Engineer: The target is a ferrous iron transporter FeoA-like domain-containing protein from unclassified Chloroflexota.

Target sequence: MQSLPVIPLADLKSGESATISALKAGRNINARLSTLGFTPGVMIYMTHNYGHGPIVVTVRDTRIALGRGEAQTILVTREKE

Starting antibody Fv, heavy (HC) and light (LC) chains each numbered sequentially: VH: EVQLVESGGDLVKPGGSLKLSCAASGFTFDDYGMSWVRQTPDKRLEWVATILAITDSTYYPDTVKGRFTISRDNAKNTLYLQMSSLKSEDTAMYYCTRNGEGRDIVPGALEYWGQGTSVTVSS VL: NIMMTQSPSSLAVSAGEKVTMNCKSSQSVPTFFDGKNDLAWYQQKPGQSPKLLIYWASTRASGVPDRFTGSGSGTDFTLTISSVQTEDLAVYYCHQYDLNFPWTFGGGTKLEIK

Modelled complex:
């Protein structure tokens, strides 16, 4: 049905939502992110992505800043409008 | 009680290297971004480096980029600043600071400051 | 980069007087999603480290007396002390902490008590 592409979280624009598909940031960082609720199937909202500097996402009403390099390693599937 | 205690400041010659440490206590160290801010002899404040919580991504102004490295050891609750190719303009009091306000894990205002450690770069 | 200019560079007042000091940025200080400017004020008393007074332009940090009020938006920000106390002798710094770095501070305003 919906076969939207998997993209890096870093490519999600401010105001868009997506569902986490995979975490590829390495063992330690993946474990810390999972503790904060970054697990496959969880919805994530891009609060701030202006092309450079950290991104800010909202997961379960908590805002979390991530480095842009790590945002490239978090894979998401964009939600339709 | 939040405490930040800097150490390692010294008198060094131009071109030299120095590593500053900041011992942190009274909070869950891993959950907060941390920064270094310096105060020069003319009392101006200058941001030097920031390390994010969680991902440990680092940011620097152009004045120190390539010469300074911020890092942290979460097992030891310690923040570091490795300085190299030191210049007379790097003479300052160096403060360790904790980023952020409230419960979000986002860089923010500098809520807690250490006492500072003095670095003098002179011939 | 966003340059921060504070004025006046110094002032002297009597205890009990109202004090206003200004911070002006070279371009609009960015807002977060909730519309608040990433602008802080710090107090540095003689011989001490800076202490956070105000963040998000107008929110008092914990334990900061009500006489300290931050206001303004965009490029023009103000710290007001409604009735100065002798312990308010300090240098006051503004700071913008934009997520897109670099962070920059104003040059400070020195407050003296006559």
């Amino acid at each position: 049905m919906q076969s939207l592409p998997v993209i890096p979280l870093a490519d999600l624009k401010s105001g868009e939502s997506a569902t986490i598909s995979a975490l590829k940031a390495g063992r330690n960082i993946n474990a810390r992110l999972s503790t904060l609720g970054f697990t496959p199937g969880v919805m994530i909202y891009m609060t701030h992505n202006y092309g450079h500097g950290p991104i800010v996402v909202t997961v379960r009403d908590t805002r979390i800043a991530l480095g842009r390099g790590e945002a490239q390693t978090i894979l998401v599937t964009r939600e339709k409008e | 009680e939040v405490q930040l205690v800097e150490s390692g400041g010294d008198l060094v010659k131009p071109g030299g290297s120095l590593k500053l440490s900041c011992a942190a206590s009274g909070f869950t160290f891993d959950d907060y971004g941390m920064s270094w801010v310096r105060q020069t002899p003319d009392k101006r404040l200058e941001w030097v480096a920031t390390i994010l919580a969680i991902t440990d991504s680092t940011y620097y102004p152009d004045t120190v980029k390539g010469r300074f490295t911020i890092s942290r050891d979460n097992a030891k609750n310690t923040l570091y600043l490795q300085m190299s190719s030191l210049k007379s303009e790097d003479t300052a009091m160096y403060y360790c600071t904790r980023n952020g306000e409230g419960r979000d894990i986002v860089p923010g205002a500098l809520e807690y400051w250490g006492q500072g450690t003095s670095v003098t770069v002179s011939s | 980069n966003i340059m921060m200019t504070q004025s006046p560079s110094s002032l002297a007042v009597s205890a009990g007087e109202k004090v206003t000091m200004n911070c002006k940025s070279s371009q609009s200080v960015p807002t977060f999603f909730d519309g608040k400017n990433d602008l802080a004020w710090y107090q540095q008393k003689p011989g001490q480290s800076p202490k956070l007074l105000i963040y998000w332009a107008s929110t008092r940090a914990s334990g900061v007396p009500d006489r300290f009020t931050g206001s303004g938006s965009g490029t023009d920000f103000t710290l007001t002390i409604s009735s100065v106390q002798t312990e308010d002798l300090a240098v006051y710094y503004c700071h913008q902490y934009d997520l897109n770095f670099p962070w920059t501070f104003g040059g400070g305003t020195k407050l003296e008590i006559k």

Analyst: All structures and changes in binding here are computed, not measured.

Engineer: The first round is HC D31E, in CDR-H1, where Asp31 has no steady target contact. What happens?

Analyst: Predicted binding is improved, so this becomes the baseline. Glu31 makes no steady contact either. Contacts shift elsewhere, with LC Asn100 gaining a hydrogen bond to the target's His52 backbone, but they don't clearly explain the gain.

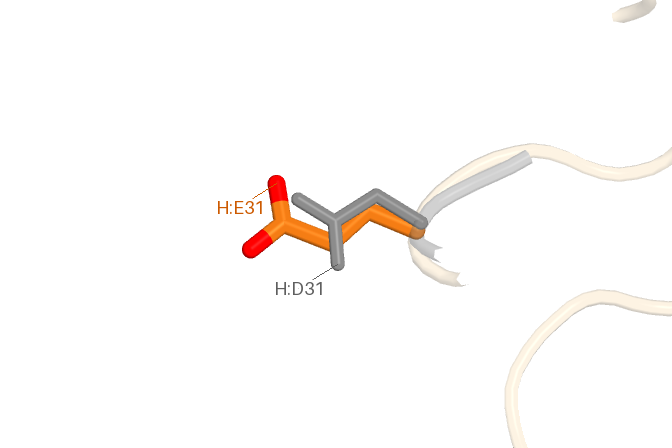
HC D31E, with no target residue near enough to draw; close-ups show old side chains gray, new ones orange and target residues blue. Throughout, dashed lines are the polar contacts of just the one model drawn; some don't hold up in repeat predictions, and the text doesn't count them.

Engineer: Next come HC D104G and I105G, in CDR-H3. Asp104 forms a salt bridge with target Arg63, while Ile105 touches Leu36 and Ile64 and makes backbone hydrogen bonds with Arg63 and Ala65.

Analyst: The pair is more likely to bind, by the model, and both swaps stay. Gly104 now bonds backbone to backbone with target Ala65, which Gly105 only grazes. HC Ala53 and Thr55 gain hydrogen bonds to target Arg32 and Gly67. Flexible glycines may let the loop settle against the target's strand, offsetting the lost salt bridge.

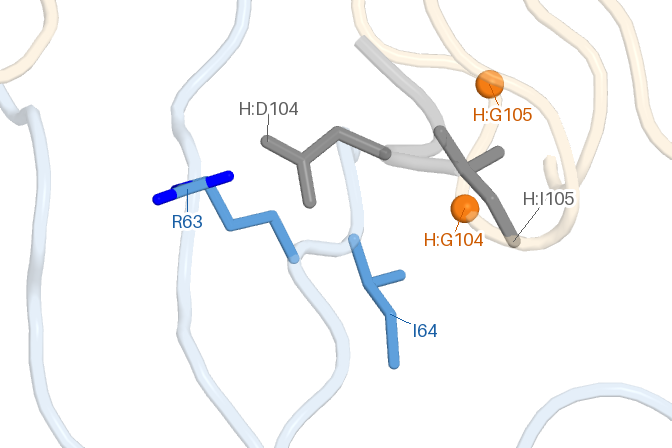
HC D104G and I105G near target Arg63 and Ile64, with the old binder laid onto the new pose.

Engineer: What about HC I54Y with V106L? Ile54, in CDR-H2, rests against target Leu36, and Val106 against Val56 and Arg63.

Analyst: Predicted binding is sharply reduced, and the model cannot place the antibody reliably. Both swaps add bulk, so crowding is plausible at either site.

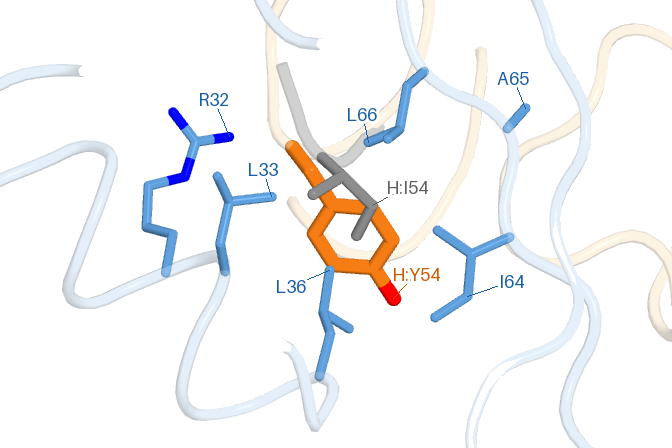
HC I54Y beside target Arg32, Leu33, Leu36 and Leu66.

Engineer: And HC G104Y with LC L99G? Gly104 has that Ala65 bond, and Leu99, in CDR-L3, touches target His48.

Analyst: That design is much less likely to bind, by the model. Tyr104 keeps the bond and reaches target Leu36, Thr62 and Ile64. But Gly99 hardly meets His48, and LC Asn100 loses its hydrogen bonds to target His52 and Gly53. A loosened CDR-L3 may cost more than the new packing supplies.

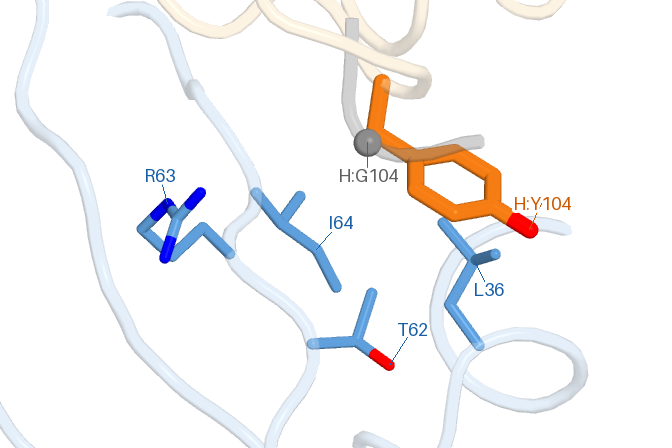
HC G104Y with target Leu36, Thr62, Arg63 and Ile64.

Engineer: LC T31V changes a CDR-L1 residue with no lasting target contact. Does it matter?

Analyst: Predicted binding is essentially unchanged, and the baseline keeps threonine. Valine doesn't engage the target either, which probably explains it.

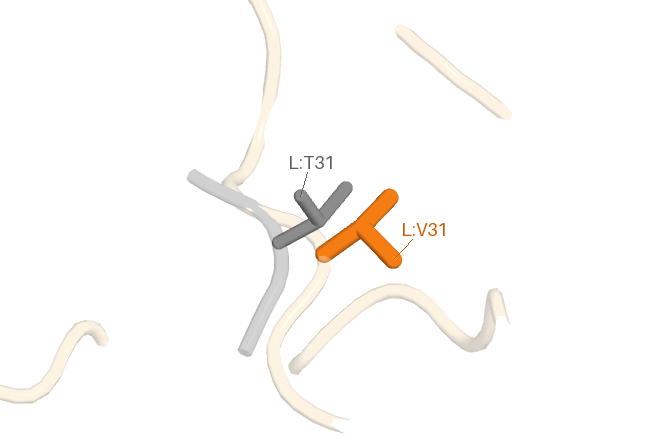
LC T31V, with no target residue close enough to draw.

Engineer: Then LC N100G. Asn100 touches target Gly51 and hydrogen-bonds to the backbone of Tyr50, His52 and Gly53.

Analyst: This swap reduces predicted binding. Gly100 only brushes His52. An amide side chain suits a loop with exposed backbone groups, and losing it is the likely cost.

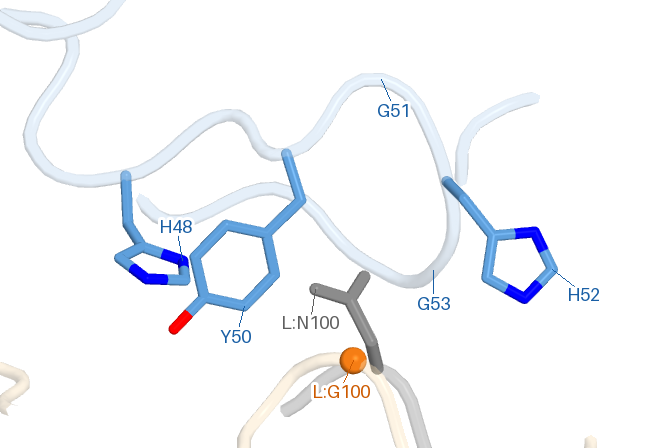
LC N100G beside the target loop from Tyr50 to Gly53.

Engineer: How do HC R103K and LC W103Y fare together? Arg103 lies against target Thr62, and Trp103 has no steady contact.

Analyst: They improve predicted binding and join the baseline. Lys103 still meets Thr62, and Tyr103 stays off the target. Both are smaller but chemically similar replacements. The contacts don't explain the gain, and neither can be credited alone.

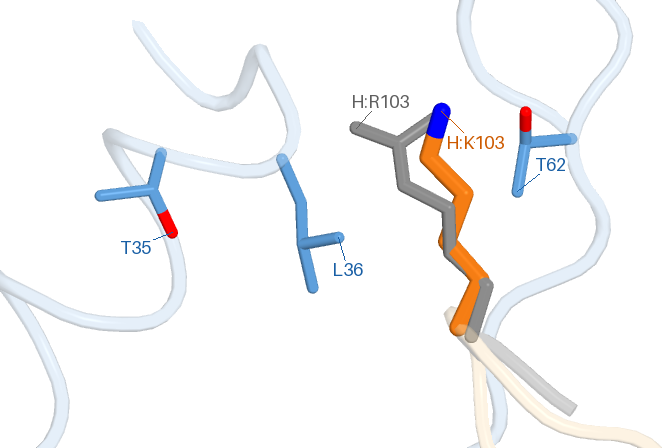
HC R103K near target Thr35, Leu36 and Thr62.

Engineer: Now HC G104L with LC F33G. Gly104 bonds to target Ala65, and Phe33, in CDR-L1, lies against Thr47 and Arg63.

Analyst: By the model, this pair is far less likely to bind, and no dependable pose emerges. Leucine may restrict CDR-H3, as tyrosine might have, or the missing aromatic ring may be responsible.

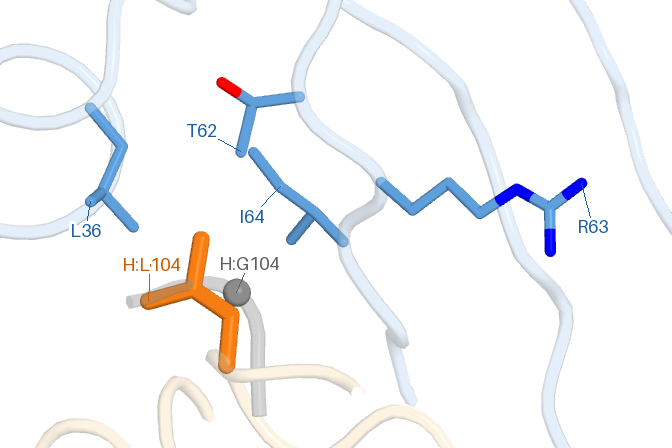
HC G104L with target Leu36, Thr62, Arg63 and Ile64.

Engineer: What of HC Y59H with LC N100I? Tyr59, in CDR-H2, covers target Gly53 and Pro54, while Asn100 bonds to the His52 and Gly53 backbone.

Analyst: Predicted binding is greatly reduced, with the placement uncertain. Isoleucine, like glycine, offers no side-chain hydrogen bonds, though histidine's smaller ring could also contribute.

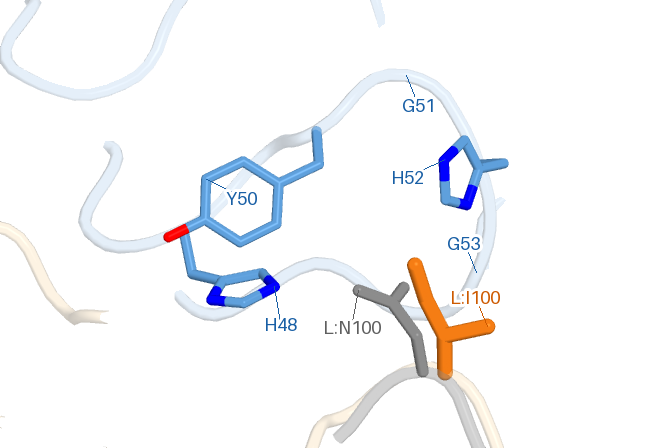
LC N100I beside target His48 and the Tyr50 to Gly53 loop.

Engineer: HC Y59W and LC F101L alter two rings that both touch target Pro54. What follows?

Analyst: A large reduction in predicted binding, without a trustworthy structure. Aromatic faces stack well against proline, so enlarging one ring and removing the other may spoil the fit.

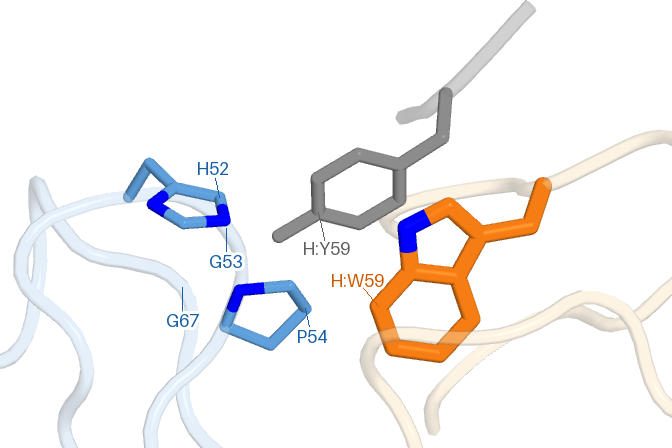
HC Y59W near target His52, Gly53, Pro54 and Gly67.

Engineer: Consider HC I54P with LC L99F. In this baseline, Ile54 nestles among target Leu33, Leu36 and Leu66, and its backbone bonds to Arg32. Leu99 touches His48.

Analyst: The model finds this much less likely to bind and settles on no clear pose. Proline may bend CDR-H2 and, like tyrosine, fit the leucine patch poorly. Phenylalanine could also be too large beside His48.

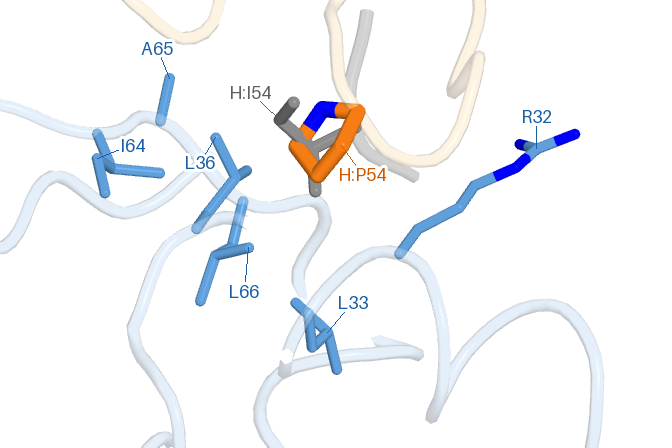
HC I54P with target Arg32, Leu33, Leu36 and Leu66.

Engineer: And HC Y59G with LC F101D, again replacing the rings against target Pro54?

Analyst: Predicted binding is heavily reduced, and the docking is unreliable. Both rings are gone and a charge arrives at a nonpolar contact, any of which could hurt.

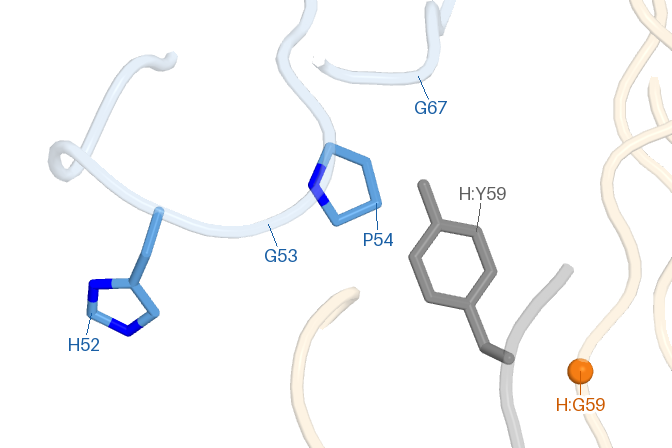
HC Y59G near target His52, Gly53, Pro54 and Gly67.

Engineer: Next is HC A53F with LC F33N. Ala53's backbone bonds to target Arg32, and Phe33 touches Thr47 and Arg63.

Analyst: Predicted binding is strongly reduced despite new contacts. Phe53 keeps its bond and adds target Leu36. Asn33 reaches Ser14 and Gly15 and hydrogen-bonds with Tyr45, Met46 and Thr47. However, HC Gly104 loses target Ala65, Thr55 loses Gly67, and Val106 loses Ile64. The antibody seems to shift, giving up central contacts for peripheral ones.

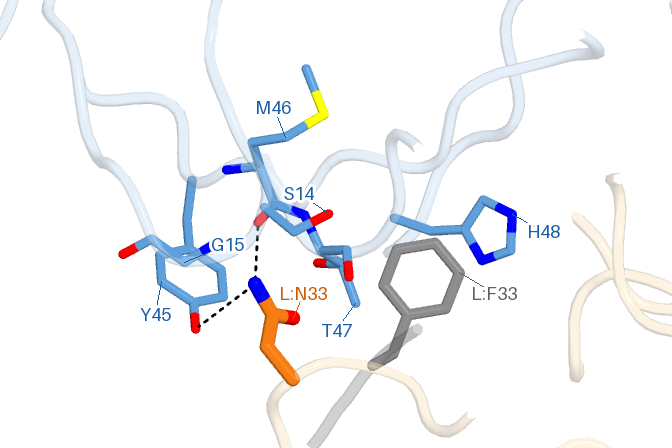
LC F33N near target Ser14, Gly15, Tyr45, Met46 and Thr47, with the old binder laid onto the new pose.

Engineer: What does LC F101S do alone, given Phe101's contact with target Pro54?

Analyst: It makes the antibody far less likely to bind, by the model, and leaves the pose unresolved. This isolates Phe101, suggesting that its ring matters, and fits the results with leucine and aspartate there.

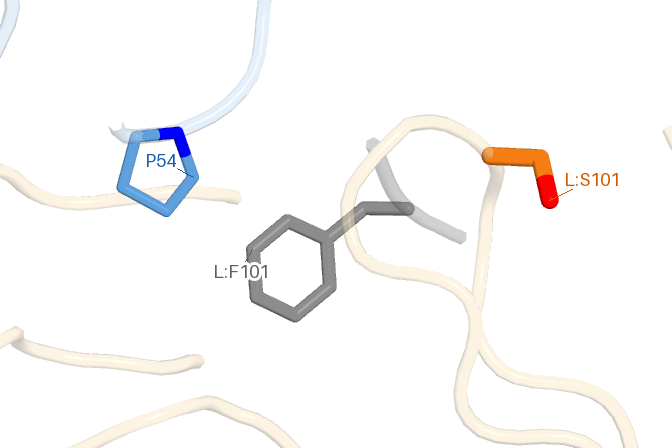
LC F101S beside target Pro54, with the variant laid onto the earlier design's pose.

Engineer: How about HC P107Y with LC D34S? Pro107 skims target Pro54 and Ala65, and Asp34 has no steady contact.

Analyst: Predicted binding is steeply reduced, with no credible placement. Such light contacts don't explain it, though proline may hold CDR-H3 in shape.

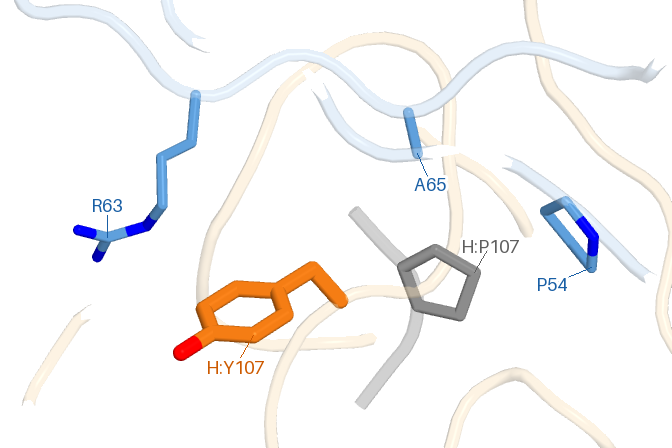
HC P107Y near target Pro54, Arg63 and Ala65.

Engineer: Which design is best overall?

Analyst: The one carrying HC D31E, R103K, D104G and I105G with LC W103Y. Its predicted binding is greatly improved over the start, and its interface is modelled confidently.

Final sequence: VH: EVQLVESGGDLVKPGGSLKLSCAASGFTFDEYGMSWVRQTPDKRLEWVATILAITDSTYYPDTVKGRFTISRDNAKNTLYLQMSSLKSEDTAMYYCTRNGEGKGGVPGALEYWGQGTSVTVSS VL: NIMMTQSPSSLAVSAGEKVTMNCKSSQSVPTFFDGKNDLAWYQQKPGQSPKLLIYWASTRASGVPDRFTGSGSGTDFTLTISSVQTEDLAVYYCHQYDLNFPYTFGGGTKLEIK

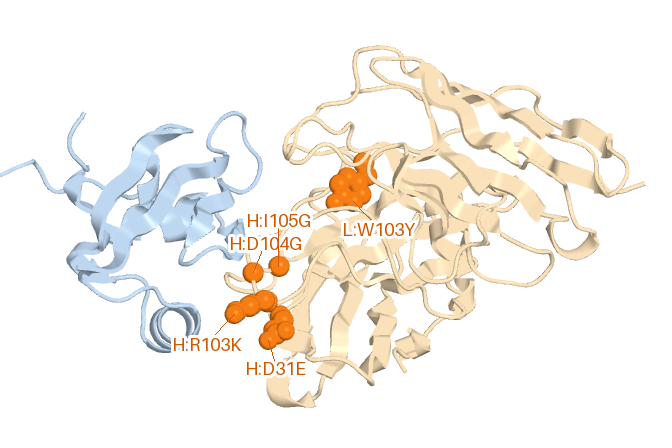
The whole final complex, with the target pale blue, the binder pale orange and side chains that differ from the start as orange spheres.

Engineer: So what does this target want from a binder?

Analyst: The predictions favor aliphatic HC Leu52 and Ile54 against the target's leucines, with HC Thr55 and Ser57 hydrogen-bonding to target Gly67 and Glu70. Along the target's strand, they favor glycines at HC 104 and 105, allowing a backbone bond to Ala65, and compact HC Val106 against Val56, Arg63 and Ile64. Target Pro54 suits the rings of LC Phe101 and HC Tyr59, and the loop before it suits LC Asn100's amide. LC Phe33 and Leu99 add nonpolar cover at target Thr47 and His48.

The clearest things to avoid are losing Phe101 or Asn100, each tested alone. Added bulk in CDR-H2 or CDR-H3 also looks unfavorable, though that evidence comes from paired swaps, and extra contacts do not appear to repay lost backbone hydrogen bonds.